Biochemist: Which surface of the target, RecQ-mediated genome instability protein 2, does this nanobody cover? Each chain is numbered sequentially, with no antibody numbering scheme.

The target: MAGDAPGPPVKVLAAQLRGAVRGAGGTWLLGRAEAGRAPLRLRAVWMQGTVLEVERGGARGGSARLQDGSGPFTVLGVEEVPKGRPCLSAGKYVMVMGVVRSCSPEPILRAIKMTDLSENPVHKNMWSLEVEDLQRVIP

The starting nanobody: QLQLVESGGGLVQAGGSMRLSCAASGSISGSIMGWHRQAPGKQRELVAAILKTRYAYDDSVKGRFTISRDNTKNTVYLQMNSLKVEDTAVYYCARVDTYNPEEHYWGQGTQVTVSS

Structural biologist: Mainly a helical stretch running from Val122 through Met126 to the acidic Glu130, Glu132 and Asp133. The binder's CDR1, CDR2 and framework lie against it, while CDR3 also reaches neighbouring strands and loops. All the structures and outcomes we discuss are computed, not measured.

Biochemist: What does R54N do in CDR2?

Structural biologist: It comes out about level with the start, which remains the working design. The binder's Arg54 rests on the target's Leu129 and forms a salt bridge with Glu132, but also sits near the positive Arg136. Asparagine keeps only the Leu129 contact, so losing an attraction and a repulsion together may cancel out. Elsewhere, binder Val96 gains contact with target Val122, and binder His104 loses its hydrogen bond to target His123.

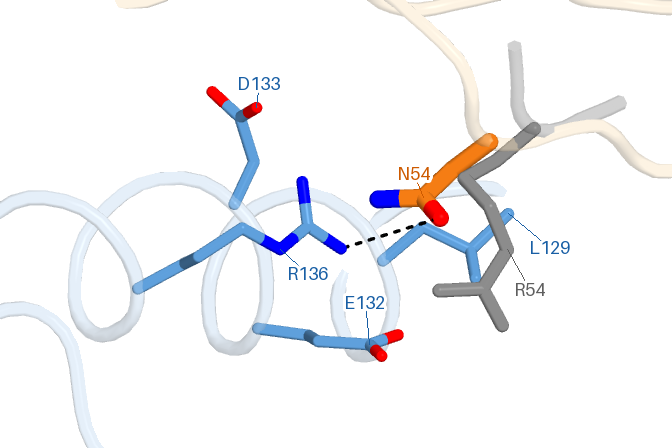
R54N, with the old side chain in gray, the new one in orange, and target residues Leu129, Glu132, Asp133 and Arg136 in blue. Each close-up shows one of several predicted models, with close polar atoms joined by dashes; the discussion ignores those that don't recur across predictions.

Biochemist: And Y55T, next door?

Structural biologist: Predicted binding is essentially unchanged, so tyrosine stays. Both side chains only graze the target's Leu129.

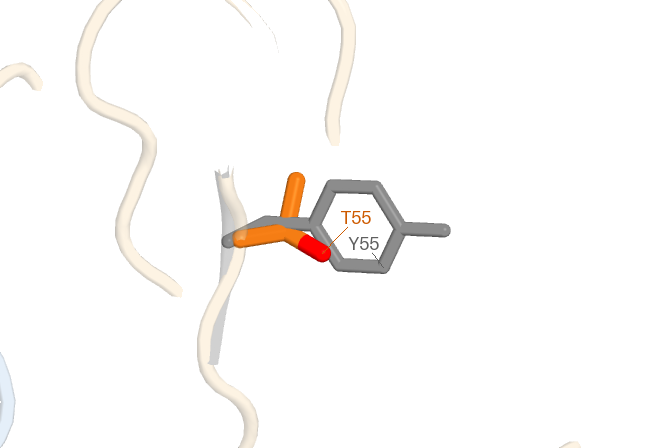
Y55T, with no target residue near enough to draw.

Biochemist: How about N100E in CDR3?

Structural biologist: It ties by the score and is not kept. The binder's Asn100 brushes the target's Lys113. Glutamate could in principle pair with that lysine, but it finds no consistent partner on the target.

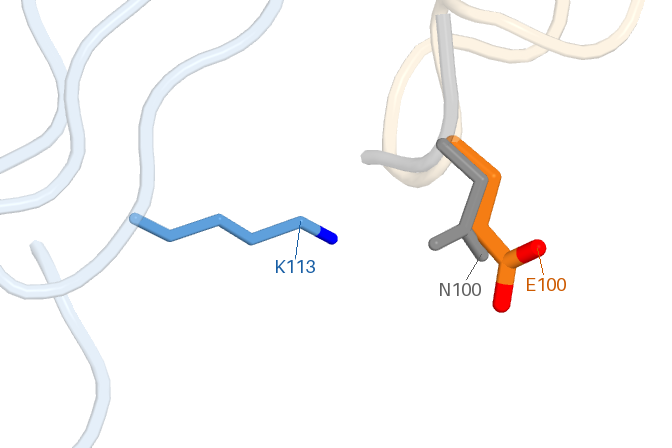
N100E, shown with the target's Lys113.

Biochemist: What happens with Y55R?

Structural biologist: The prediction hardly moves, and the working design stands. Arginine skims the target's Leu129 as tyrosine does, and its charge gains no salt bridge. The hydrogen bond from binder His104 to target His123 drops out.

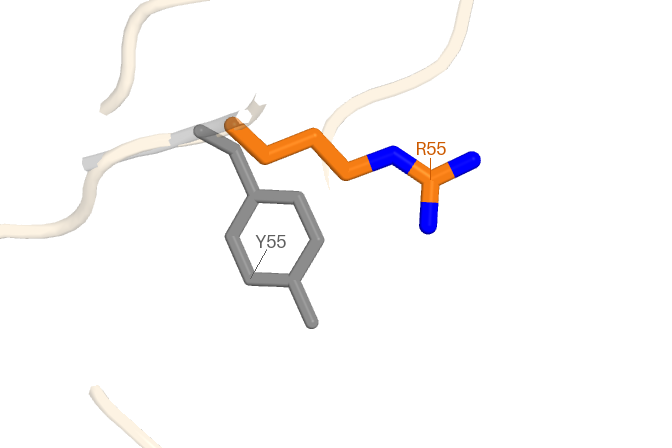
Y55R, with no target residue within drawing distance.

Biochemist: And Y55A?

Structural biologist: It comes out far ahead in the prediction and becomes the working design. The contacts don't explain this, since alanine has the same marginal contact with the target's Leu129. A very small side chain may suit the local shape of CDR2, but simply removing the ring is not enough, given threonine and arginine.

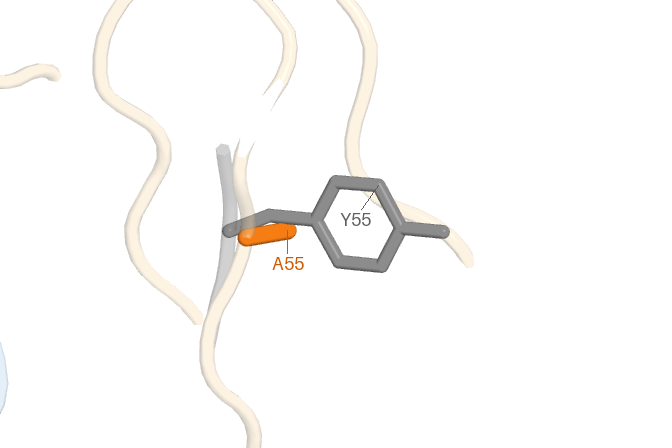
Y55A, with no target residue close enough to show.

Biochemist: With Ala55 in place, how does T98S fare?

Structural biologist: Predicted binding is weaker, so threonine stays. In CDR3, Thr98 makes a backbone hydrogen bond with the target's Lys11 and lies against Glu130. Serine exchanges these for a hydrogen bond to Glu130. Binder His36 also gains a hydrogen bond to target Asn120, and binder His104 settles against Asn120 and His123. Threonine's methyl group may help seat the loop in a way these new contacts cannot replace.

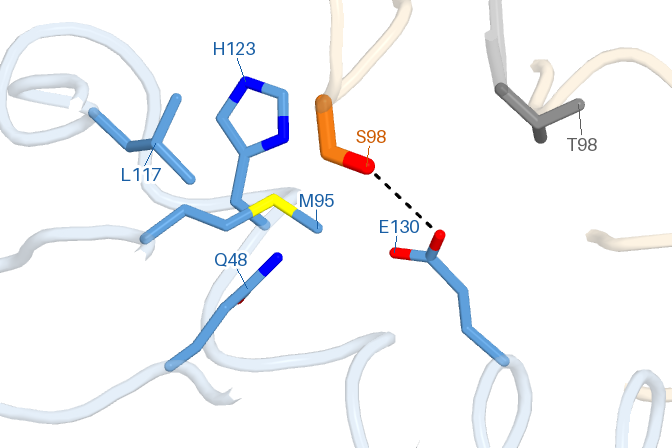
T98S, with the old binder overlaid on the new pose, among target residues Gln48, Met95, Leu117, His123 and Glu130.

Biochemist: What about H104E, further along CDR3?

Structural biologist: That design is superior by the score, and Glu104 is carried forward with Ala55. Histidine hydrogen-bonds to the target's His123, whereas glutamate bonds to the target's Asn120. A carboxylate is a good acceptor for an asparagine amide, which may make this the more favorable pairing.

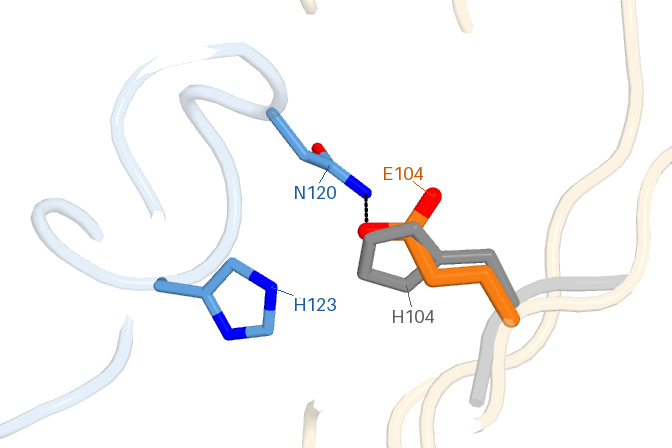
H104E beside the target's Asn120 and His123.

Biochemist: Back in CDR2, what does K52N do?

Structural biologist: It draws level with the working design and is not adopted. The binder's Lys52 lies against the target's Asp133 and forms a salt bridge with it. Asparagine offers a hydrogen bond instead, so a neutral polar partner seems sufficient for that aspartate.

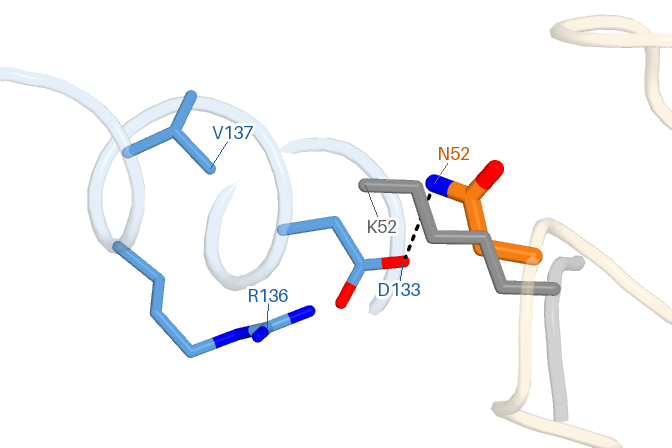
K52N with the target's Asp133, Arg136 and Val137.

Biochemist: And A56Y?

Structural biologist: Predicted binding is about the same, so the working design holds. The binder's Ala56 just reaches the target's Met126, while tyrosine rests against Asn125. There appears to be room for a ring, though it brings no clear benefit alone.

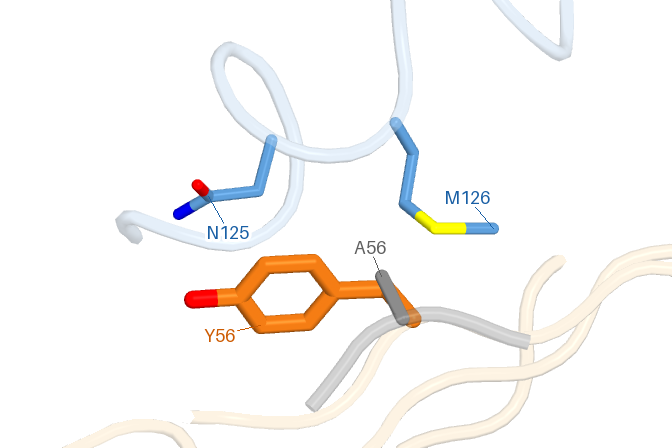
A56Y near the target's Asn125 and Met126.

Biochemist: How does I32L in CDR1 compare?

Structural biologist: It falls behind in the prediction and is dropped. The binder's Ile32 sits against the target's Met126 and Glu130. Leucine keeps Met126 but trades Glu130 for Val122, while binder Thr98 picks up contact with Glu130. The two side chains are equal in size, so isoleucine's branching near the backbone probably fits this spot better.

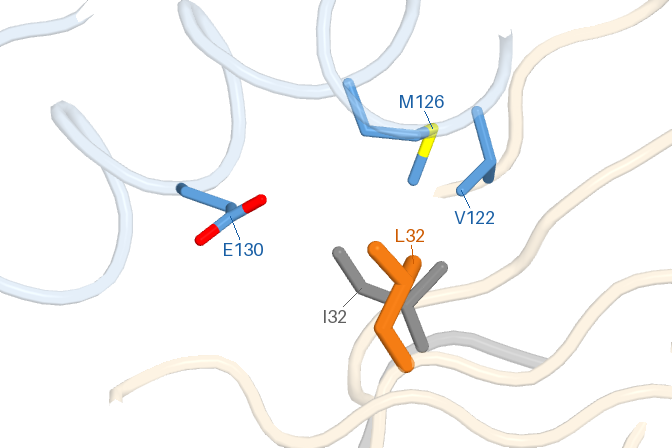
I32L with the target's Val122, Met126 and Glu130.

Biochemist: What does I50P give?

Structural biologist: Far weaker predicted binding, so isoleucine stays. The binder's Ile50 has only a glancing contact with the target's Met126, yet with proline the nanobody cannot be placed reliably on the target. Proline restricts the backbone and lacks an amide hydrogen, so it may distort the start of CDR2.

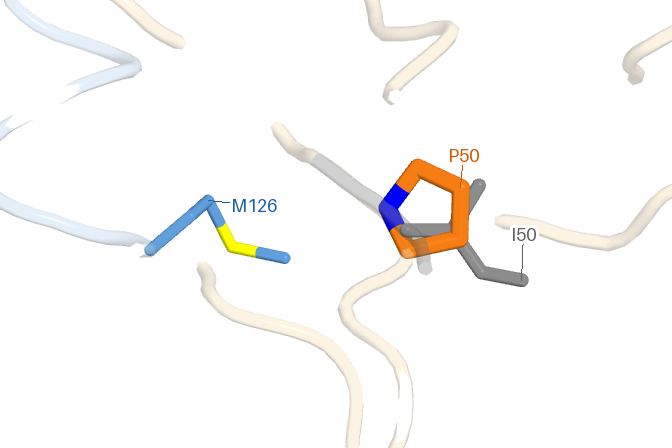
I50P, with the variant overlaid on the earlier design's pose, beside the target's Met126.

Biochemist: How about L51R+Y99F+E102L?

Structural biologist: That design is far inferior by the score, and none of it is kept. In the working design, Leu51 of CDR2 lies against the target's Glu130 and Asp133. In CDR3, Tyr99 has no persistent contact, while Glu102 forms a salt bridge with the target's Lys83 and touches Thr115. The variant has no dependable binding arrangement, so its contacts are unknown. Lost packing or the lost charge pair could matter, but no single substitution can be blamed.

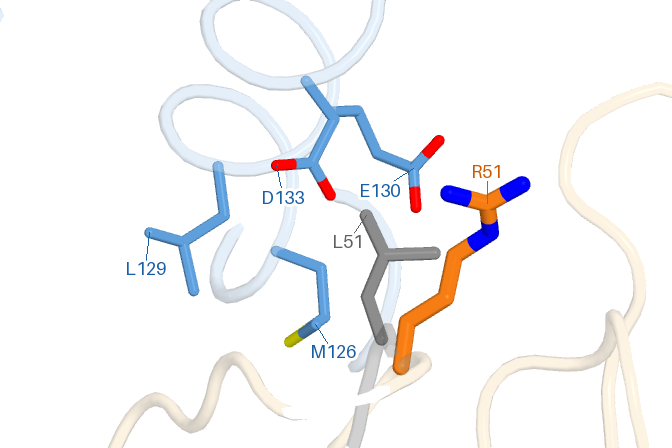
L51R with the target's Met126, Leu129, Glu130 and Asp133.

Biochemist: And S29L in CDR1?

Structural biologist: It makes no real difference to the prediction, and serine stays. Neither residue keeps in contact with the target, so the added hydrophobic surface apparently has nothing to cover.

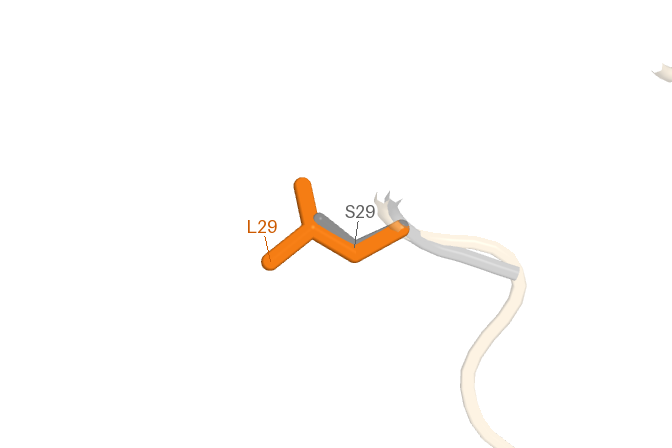
S29L, with no target residue near enough to appear.

Biochemist: What happens with I50V?

Structural biologist: It is on a par with the working design, which stays. Valine brushes the target's Met126 just as isoleucine does. Taken with proline, this suggests that binder position 50 matters more for its backbone than for its side-chain length.

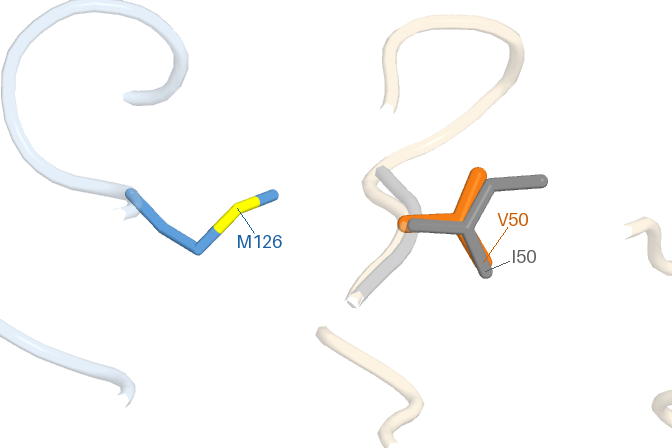
I50V next to the target's Met126.

Biochemist: How does E104Y fare?

Structural biologist: It comes out far behind in the prediction, so glutamate is retained. The binder's Glu104 hydrogen-bonds to the target's Asn120. Tyrosine lies against Asn120 and His123 but moves the hydrogen bond to His123, the partner histidine uses. Both rings trail glutamate, which suggests that the carboxylate and its Asn120 bond are worth more than added contact.

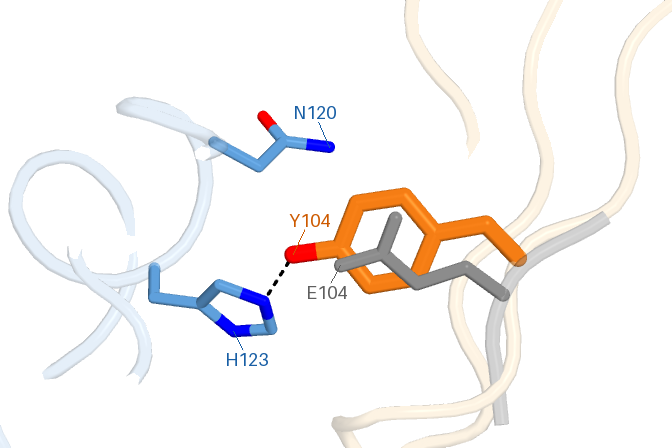
E104Y with the target's Asn120 and His123.

Biochemist: And V96T, early in CDR3?

Structural biologist: Predicted binding is much the same, and valine stays. The binder's Val96 rests on the target's Val122, while the similarly shaped but polar threonine only skims Asn120, Val122 and His123. That hydrophobic contact seems to contribute little.

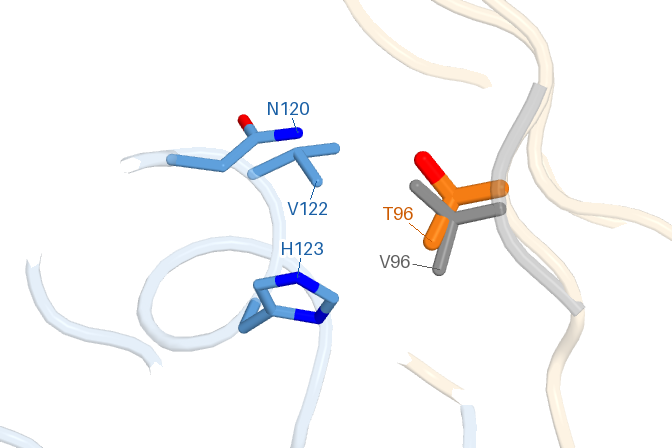
V96T near the target's Asn120, Val122 and His123.

Biochemist: What does K52N+R54Y+A56Y do?

Structural biologist: Predicted binding is stronger, and all three substitutions enter the working design. Binder Asn52 replaces the salt bridge to target Asp133 with a hydrogen bond. Binder Tyr54 gives up arginine's salt bridge to target Glu132 and lies across Leu129, Glu132 and Asp133. Binder Tyr56 meets target Asn125, where alanine only grazes Met126. The rings may cover the helix more fully. K52N and A56Y are each neutral alone, but R54Y never appears alone, so the gain could come from it or from the combination.

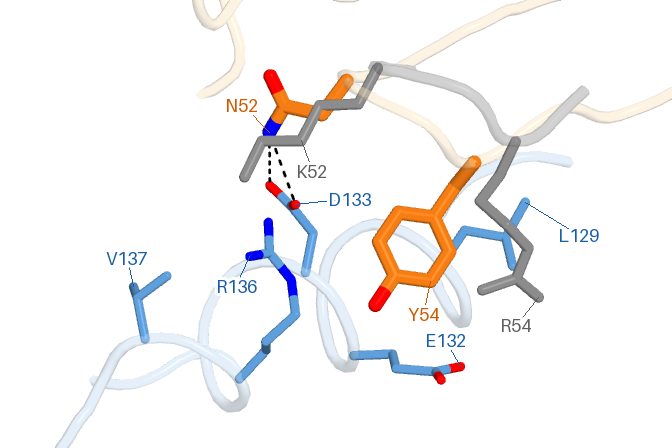
R54Y+K52N with the target's Leu129, Glu132, Asp133, Arg136 and Val137.

Biochemist: And I32Y+A49V+A55W?

Structural biologist: It is inferior by the score, by a wide margin, and is set aside. Binder Tyr32 keeps isoleucine's contacts with target Met126 and Glu130, adding Val122 and a hydrogen bond to Glu130. Binder Val49 adds target Val122 to alanine's Met126 contact, and binder Trp55 skims Met126 as well as Leu129. Binder Thr98 also gains contact with Glu130. However, the binder's Leu46, Leu51 and Val96 lose the target's Asn125, Asp133 and His123, respectively. Three larger side chains may push the surfaces out of register, though their effects cannot be separated.

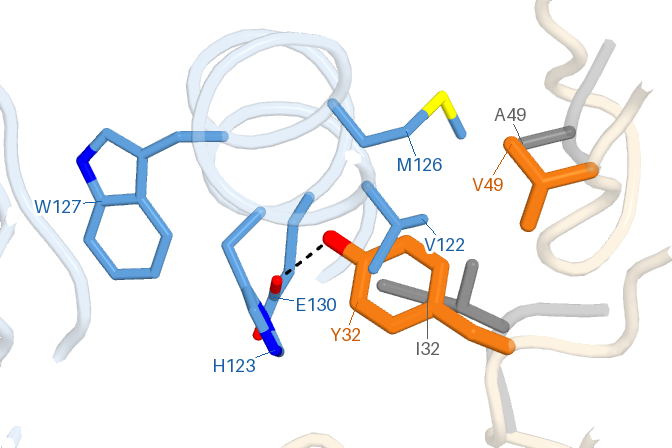
I32Y+A49V with the target's Val122, His123, Met126, Trp127 and Glu130.

Biochemist: Which design is best overall?

Structural biologist: The one carrying K52N+R54Y+Y55A+A56Y+H104E. It comes out far ahead of the start in the prediction, and its interface is modelled with confidence.

Its sequence: QLQLVESGGGLVQAGGSMRLSCAASGSISGSIMGWHRQAPGKQRELVAAILNTYAYYDDSVKGRFTISRDNTKNTVYLQMNSLKVEDTAVYYCARVDTYNPEEEYWGQGTQVTVSS

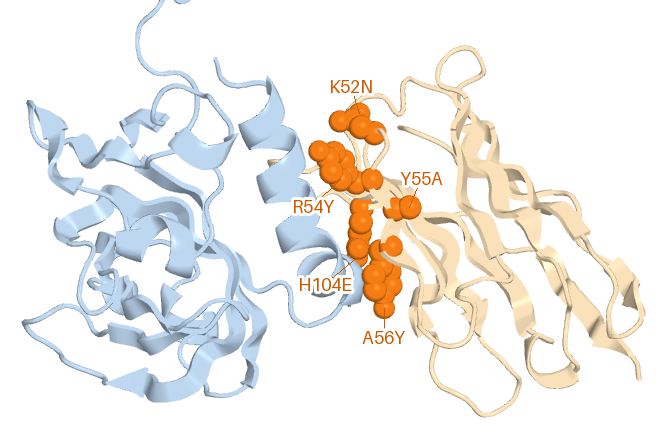
The whole final complex, with the target in pale blue, the binder in pale orange and the side chains that differ from the start as orange spheres.

Biochemist: So what does this target want from a binder?

Structural biologist: The predictions favor compact hydrophobic side chains on the helical stretch. The binder's Ile32 and Ala49 cover the target's Met126, its Leu46 covers Pro121, Val122 and Asn125, and its Leu51 meets Glu130 and Asp133. In CDR2 they favor alanine at 55, with tyrosines at 54 and 56 alongside a hydrogen-bonding asparagine at 52.

In CDR3 they favor glutamate at 104, facing the target's Asn120, and threonine over serine at 98. The best design also retains Glu102 paired with the target's Lys83, Pro101 against its Met95 and Leu117, and Tyr99 against its Lys11 and Trp46, although no design isolates those contributions.

The predictions argue against proline at binder position 50, leucine at 32 and tyrosine at 104. They also disfavor L51R+Y99F+E102L as a set, and enlarging positions 32, 49 and 55 together, even though those larger side chains touch more of the target.